Researcher: How does a small helical binder cover a greasy patch of β-sheet while accommodating the charged side chains around it? That is the problem posed by this ketosteroid isomerase-like protein from Bacteroidota.

The target sequence is: MKKITALAASLLIGVAVQQTANGQTKQSNSSKTNKTTTMENQSAQQQIEKSLTIYFDALNKSSVEQAVGQYTADGVFMPTGLPTASGTAELNIAYTNVFKAIQLNVKFDIEEITVADDIAFVRTQSHGTQLIHATGQKTEELNREFFLLKRENGAWKIARYMFNQPK

The starting minibinder, 65 residues long, is: SRERRRRLIAVLEKVLKILAEFVKKYLEKIAEAGGEQAEKYIAEFKQMRENFGAFIERLIRELRQ

Modeller: Two binder helices lie across that sheet. All structures and binding effects here are predictions, not measurements, and may be mistaken. Each variant is compared with the parent sequence, the best design so far. Mutations are always in the binder.

Researcher: Take E to G at position 21 and F to N at position 55. E21, in helix 1, grazes target R144; F55, in helix 2, rests on target I119, F121 and L148. True or false: this variant would outperform the parent sequence.

Modeller: False, it is predicted to underperform, with no reliable pose. Losing a hydrophobic ring may hurt, as may glycine's flexibility within a helix.

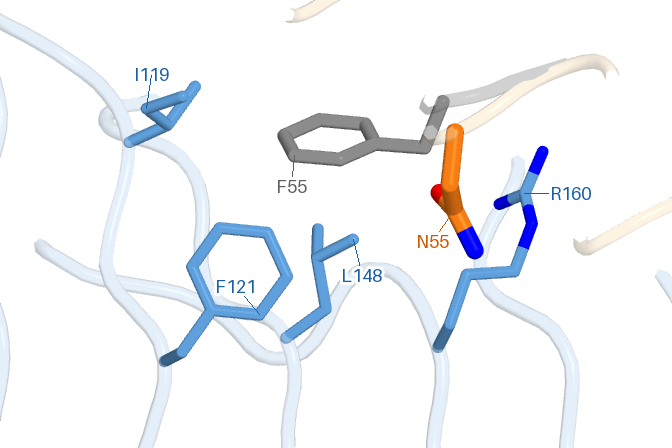
F to N at position 55 on the parent's pose, near target I119, F121 and L148, with the old side chain gray, the new orange and target residues blue. Throughout, dashed lines are the polar contacts of just the one model drawn; some don't hold up in repeat predictions, and the text doesn't count them.

Researcher: If we pair F to N at position 55 with V to F at position 15, where valine touches target F121 and F146, do we lose affinity?

Modeller: Yes, predicted affinity falls, and the pose is uncertain. Polar N55 is again a suspect, though F15 might also crowd the target's rings.

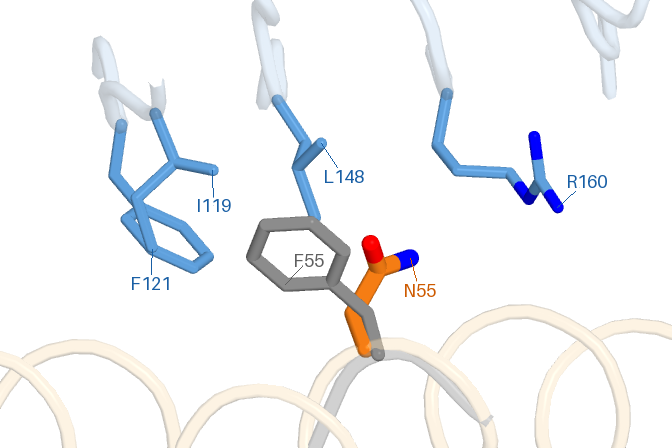
F to N at position 55 on the parent's pose, beside target I119, F121 and L148.

Researcher: L8 has no steady target contact, while F52 nestles among target M78, F146, L148, R160 and M162. Would L to A at position 8 with F to N at position 52 tighten or loosen the grip?

Modeller: Loosen it greatly, the prediction says, leaving no dependable pose. A small amide probably cannot replace a ring in such oily surroundings.

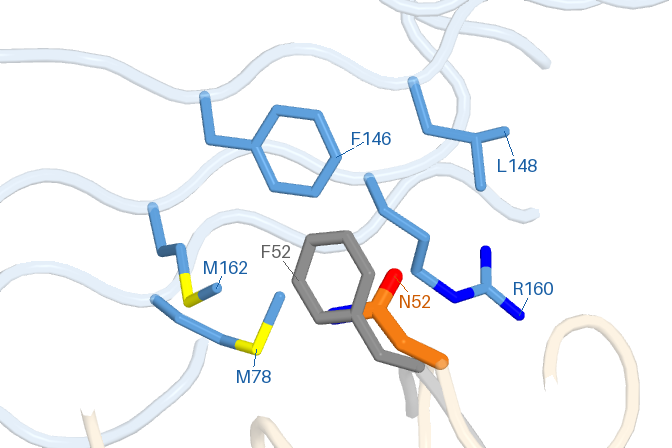
F to N at position 52 on the parent's pose, among target M78, F146, L148 and M162.

Researcher: Consider I to Q at position 18 with M to L at position 48. I18 touches target R123 and F146, and M48 touches target M162. Does this raise, lower or preserve binding?

Modeller: It lowers predicted binding. Without a trustworthy pose, added polarity and altered shape are both plausible causes.

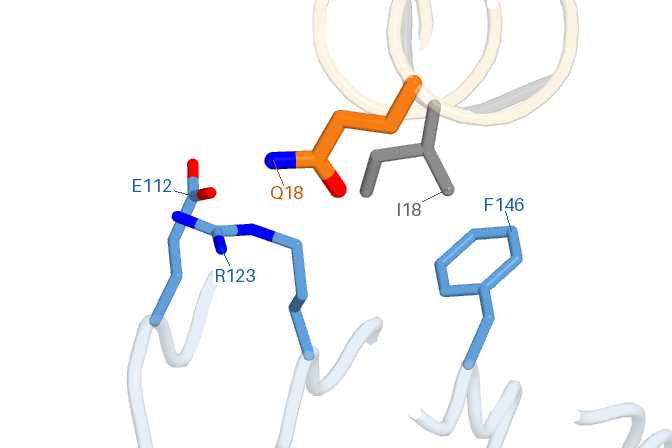
I to Q at position 18 on the parent's pose, near target E112, R123 and F146.

Researcher: K25 hydrogen-bonds to the backbone of target K167. True or false: K to R at position 25, with F to A at position 55 against the target's hydrophobic patch, would beat the parent sequence.

Modeller: False, it is expected to bind less well, and its placement is unclear. Alanine probably leaves too much of that patch uncovered.

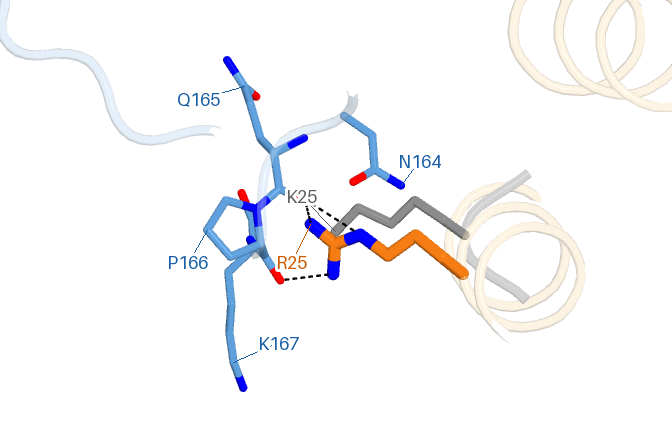
K to R at position 25, beside target N164, Q165, P166 and K167.

Researcher: V11 leans on target F121, and F52 on the cluster around target F146. If we make V to S at position 11 and F to E at position 52, do we lose affinity?

Modeller: Yes, computed affinity falls steeply. No clear pose emerges, but burying a carboxylate among nonpolar side chains is likely costly.

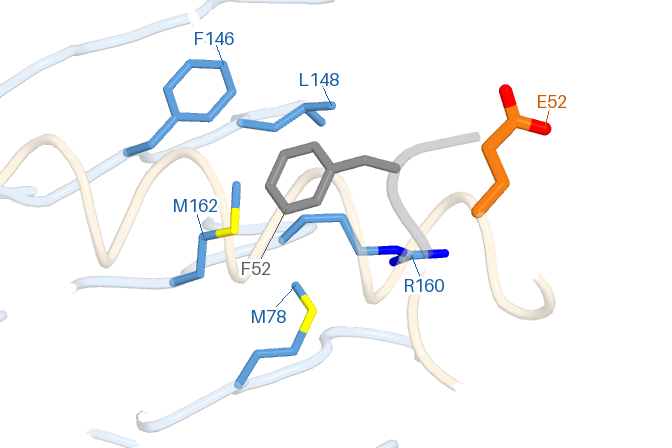
F to E at position 52 on the parent's pose, among target M78, F146, L148 and M162.

Researcher: N51 touches target V76 and M78 and makes a backbone hydrogen bond with target R160. Would N to M at position 51, plus V to F at position 15 beside target F121 and F146, tighten or loosen the grip?

Modeller: Loosen it, by prediction, with the pose unresolved. Both F15 variants lose, which suggests crowding, but neither isolates that mutation.

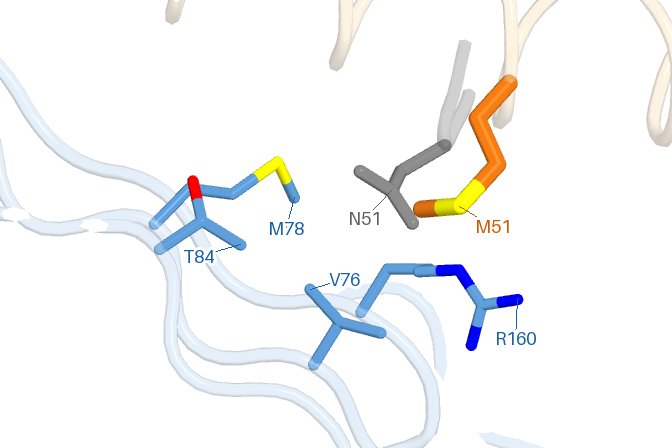
N to M at position 51 on the parent's pose, near target V76, M78 and R160.

Researcher: Consider K to R at position 14 with I to A at position 18. K14 rests on target T114, and I18 on target R123 and F146. Is binding raised, lowered or preserved?

Modeller: Preserved, in the model, so the parent sequence stays. In a shifted pose, R14 forms a salt bridge with target E112 and a hydrogen bond with T114, while A18 meets target F121 and F146. Losses elsewhere, including binder R7's bridge to target D117, may offset these gains.

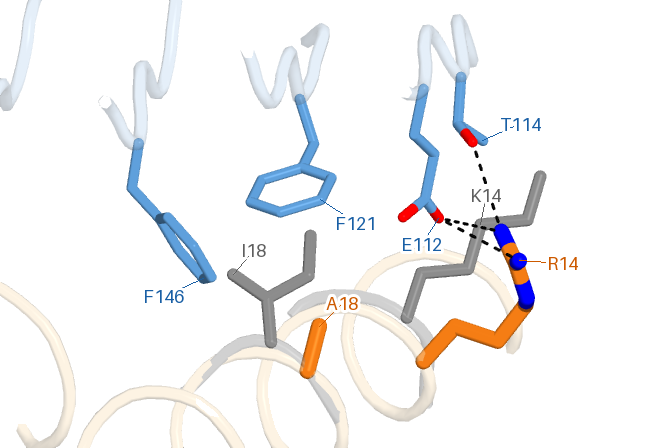
K to R at position 14 and I to A at position 18, near target E112, T114, F121 and F146.

Researcher: At those same contacts, true or false: K to E at position 14 with I to A at position 18 would outperform the parent sequence.

Modeller: False, it is predicted to underperform and has no settled pose. Only position 14 differs from the previous variant, so glutamate fares worse there than arginine, plausibly because target E112 repels it.

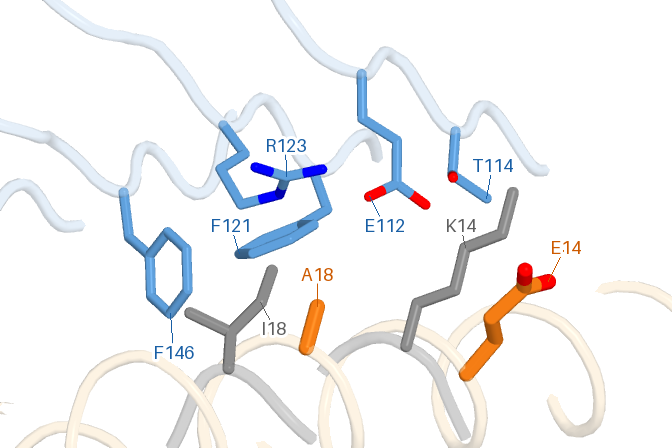
K to E at position 14 and I to A at position 18, near target E112, T114, R123 and F146.

Researcher: F55 covers target I119, F121 and L148, while R58 pairs with target D118 but sits near the target's positive K150. If we make F to I at position 55 and R to E at position 58, do we lose affinity?

Modeller: No, we gain a great deal of predicted affinity, and this becomes the parent sequence. The binder shifts, with I55 against target M162 and E58 bridging target K150 and R160, despite the nearby target acid D74. Turning repulsion from K150 into attraction probably helps while position 55 stays hydrophobic, but the two effects cannot be separated.

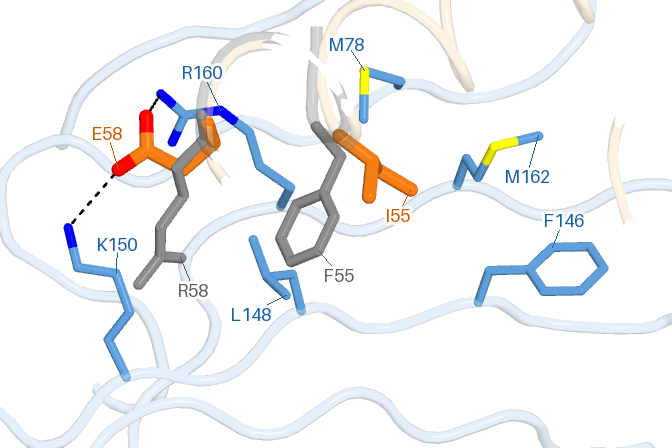
F to I at position 55 and R to E at position 58, near target L148, K150, R160 and M162.

Researcher: R4 now bridges target D117 and D118, and I18 touches target F121, R123 and F146. Would R to H at position 4 with I to E at position 18 tighten or loosen the grip?

Modeller: Loosen it, as modelled. H4 hydrogen-bonds to target D117 but loses both salt bridges. E18 pairs with target R123, yet lies near target E112 and two aromatic rings, probably a poor setting for an acid.

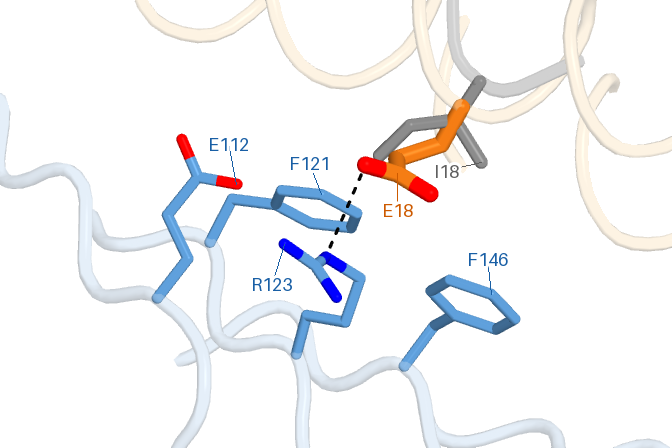
I to E at position 18, among target E112, F121, R123 and F146.

Researcher: Consider Y to I at position 41 with E to I at position 44. Neither old residue steadily contacts the target in this parent sequence. Does that raise, lower or preserve binding?

Modeller: It lowers computed binding sharply, and no convincing pose remains. The contacts do not explain this; perhaps the binder's own fold suffers.

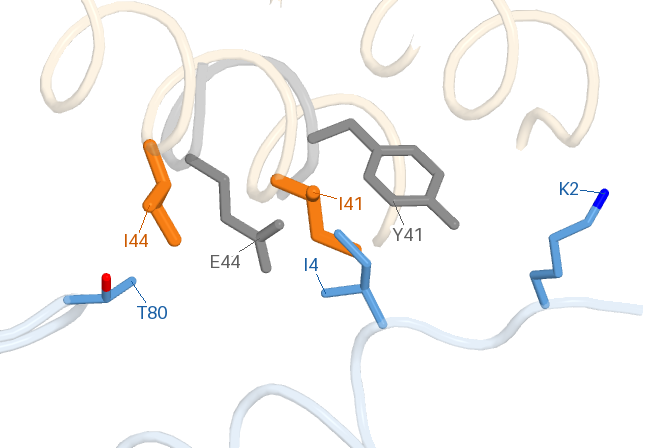
Y to I at position 41 and E to I at position 44 on the parent's pose, with target K2, I4 and T80.

Researcher: E32 makes no lasting target contact, and F52 sits on target F146 and M162. True or false: E to Y at position 32 with F to Y at position 52 would bind better.

Modeller: False, it is predicted to bind far worse. Y32 stays unengaged and Y52 keeps both neighbours, but binder F22 loses target R144 and F146. The added hydroxyl at 52 may be hard to bury.

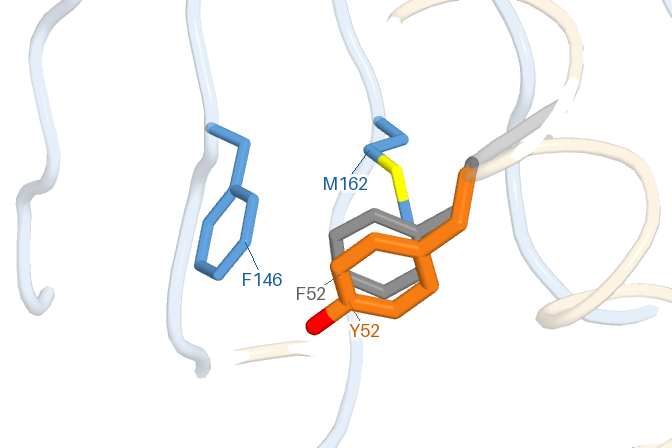
F to Y at position 52, against target F146 and M162.

Researcher: If we instead make E to L at position 32 and F to M at position 52, replacing the same ring, do we lose affinity?

Modeller: Yes, expected affinity drops heavily, with no reliable pose. Methionine is hydrophobic too, so phenylalanine's flat, rigid shape may matter, although both variants also remove E32.

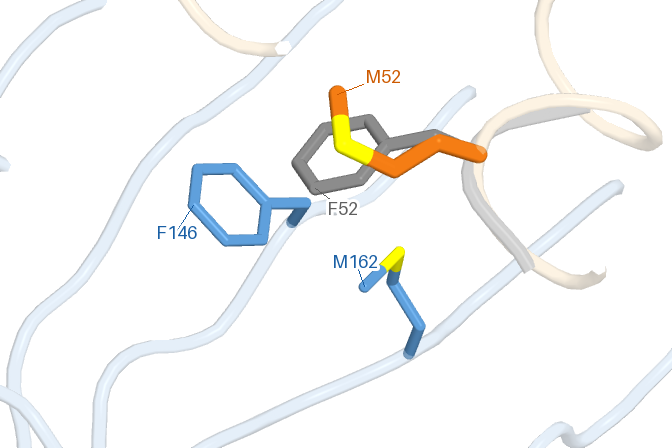
F to M at position 52 on the parent's pose, against target F146 and M162.

Researcher: F22 lies against target R144, F146 and N164, and K25 is close to that same positive arginine. Would F to E at position 22 with K to M at position 25 tighten or loosen the grip?

Modeller: Tighten it, the model predicts, and both mutations carry forward. E22 bridges target R144, hydrogen-bonds to N164 and still touches F146, while M25 rests on target R144 and K167. Together they plausibly suit the arginine by supplying a partner and removing a like charge.

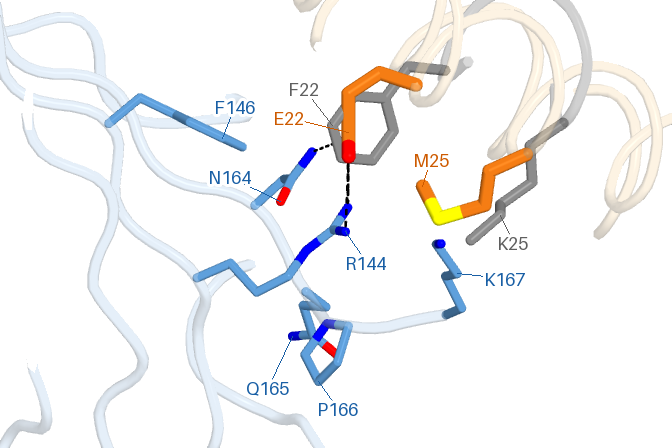
F to E at position 22 and K to M at position 25, near target R144, F146, N164 and K167.

Researcher: Consider I to A at position 18 with A to E at position 54. I18 touches target F121, R123 and F146, and A54 touches target M78. Is binding raised, lowered or preserved?

Modeller: Raised, by prediction, so both join the parent sequence. A18 keeps the two target rings, and E54 adds a salt bridge with target R160. That bridge may help, and alanine may let helix 1 settle differently, but neither is tested alone.

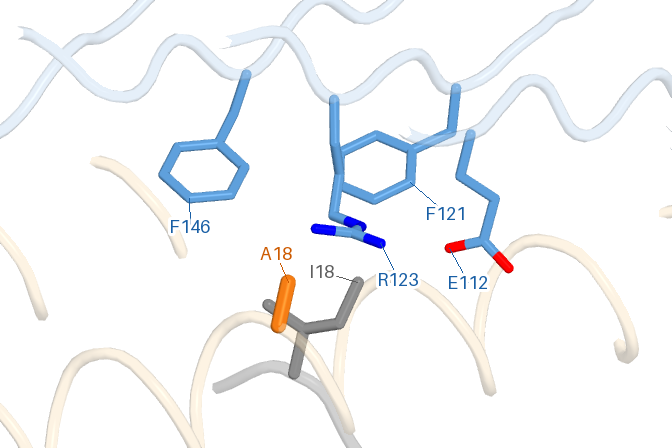
I to A at position 18, near target F121, R123 and F146.

Researcher: K14 now bridges target E112, and E22 engages target R144 and N164. True or false: K to A at position 14 with E to N at position 22 would outperform the parent sequence.

Modeller: False, the two are predicted to tie, and the parent sequence stays. A14 touches target F121, and N22 hydrogen-bonds to target R144 and N164. Neither salt bridge seems essential.

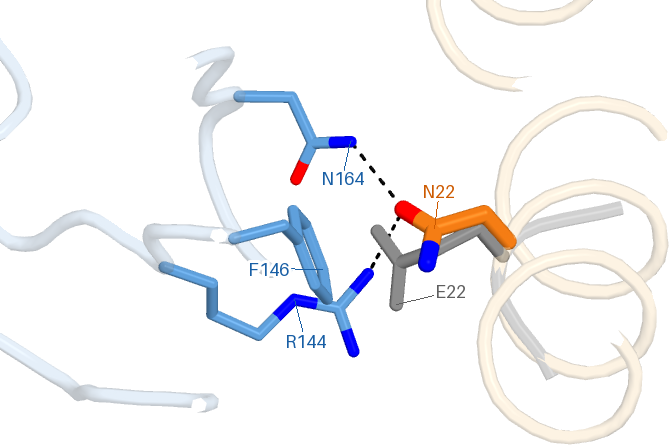
E to N at position 22, near target R144, F146 and N164.

Researcher: Q47 hydrogen-bonds to the target loop backbone at P79, G81 and L82, and E54 bridges target R160. If we make Q to V at position 47 and E to I at position 54, do we lose affinity?

Modeller: No, modelled affinity is kept, though neither mutation is adopted. V47 has no steady partner, and I54 retains target M78. The lost polar contacts may be worth little in competition with water.

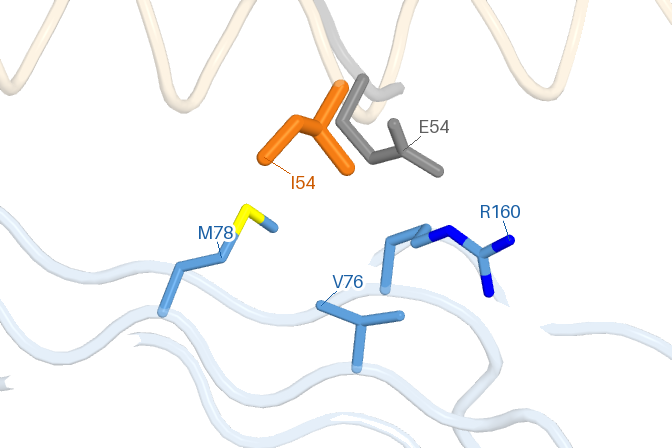
E to I at position 54, near target V76, M78 and R160.

Researcher: E54 and E58 both pair with target R160, and E58 also with target K150. Would E to R at position 54 with E to D at position 58 tighten or loosen the grip?

Modeller: Likely neither, by prediction, so the parent sequence stands. R54 touches target M78, while D58 loses target K150 but keeps L148 and the bridge to R160. One acid facing that arginine may suffice.

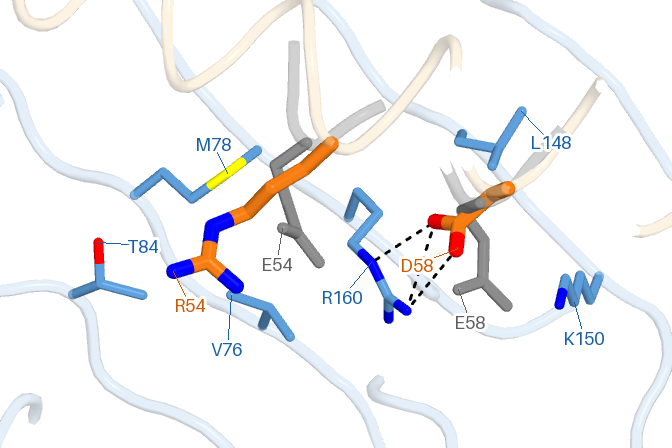
E to R at position 54 and E to D at position 58, near target M78, L148, K150 and R160.

Researcher: Which design comes out best overall?

Modeller: This one: SRERRRRLIAVLEKVLKALAEEVKMYLEKIAEAGGEQAEKYIAEFKQMRENFGEIIEELIRELRQ

It carries A18, E22, M25, E54, I55 and E58, and is predicted to bind far better than the start, with a confidently modelled interface.

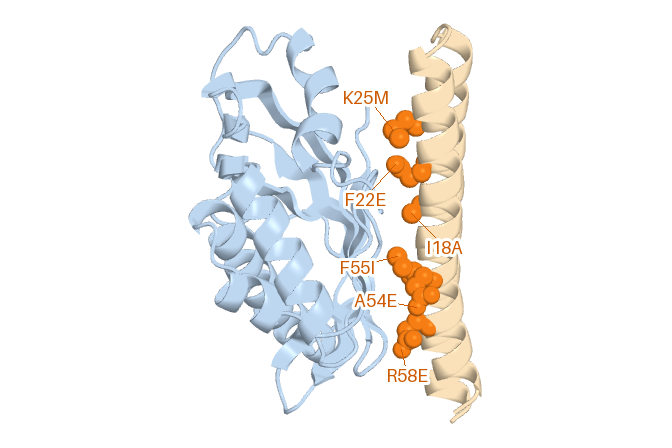
The final complex, with the target pale blue, the binder pale orange and side chains that differ from the start as orange spheres.

Researcher: What does this target want from a binder?

Modeller: The predictions favor a hydrophobic centre with a polar rim, though paired mutations make each assignment an inference. At the centre, they favor phenylalanine at binder position 52, against target F146 and M162, and a substantial nonpolar side chain such as isoleucine at 55. Compact residues at 15 and 18 suit target F121 and F146.

At the rim, they favor an acid at 58 facing target K150 and R160, a hydrogen-bond acceptor at 22 for target R144 and N164, an uncharged residue at 25, and probably arginine at 4 for target D117 and D118. Binder positions 47 and 54 look tolerant.

They argue against replacing F52, even conservatively, and against small or polar residues at 55, a bulky ring at 15, and acids at 14 or 18 near target E112. They also disfavor isoleucines at 41 and 44 together, so a position without steady target contacts is not necessarily free to change.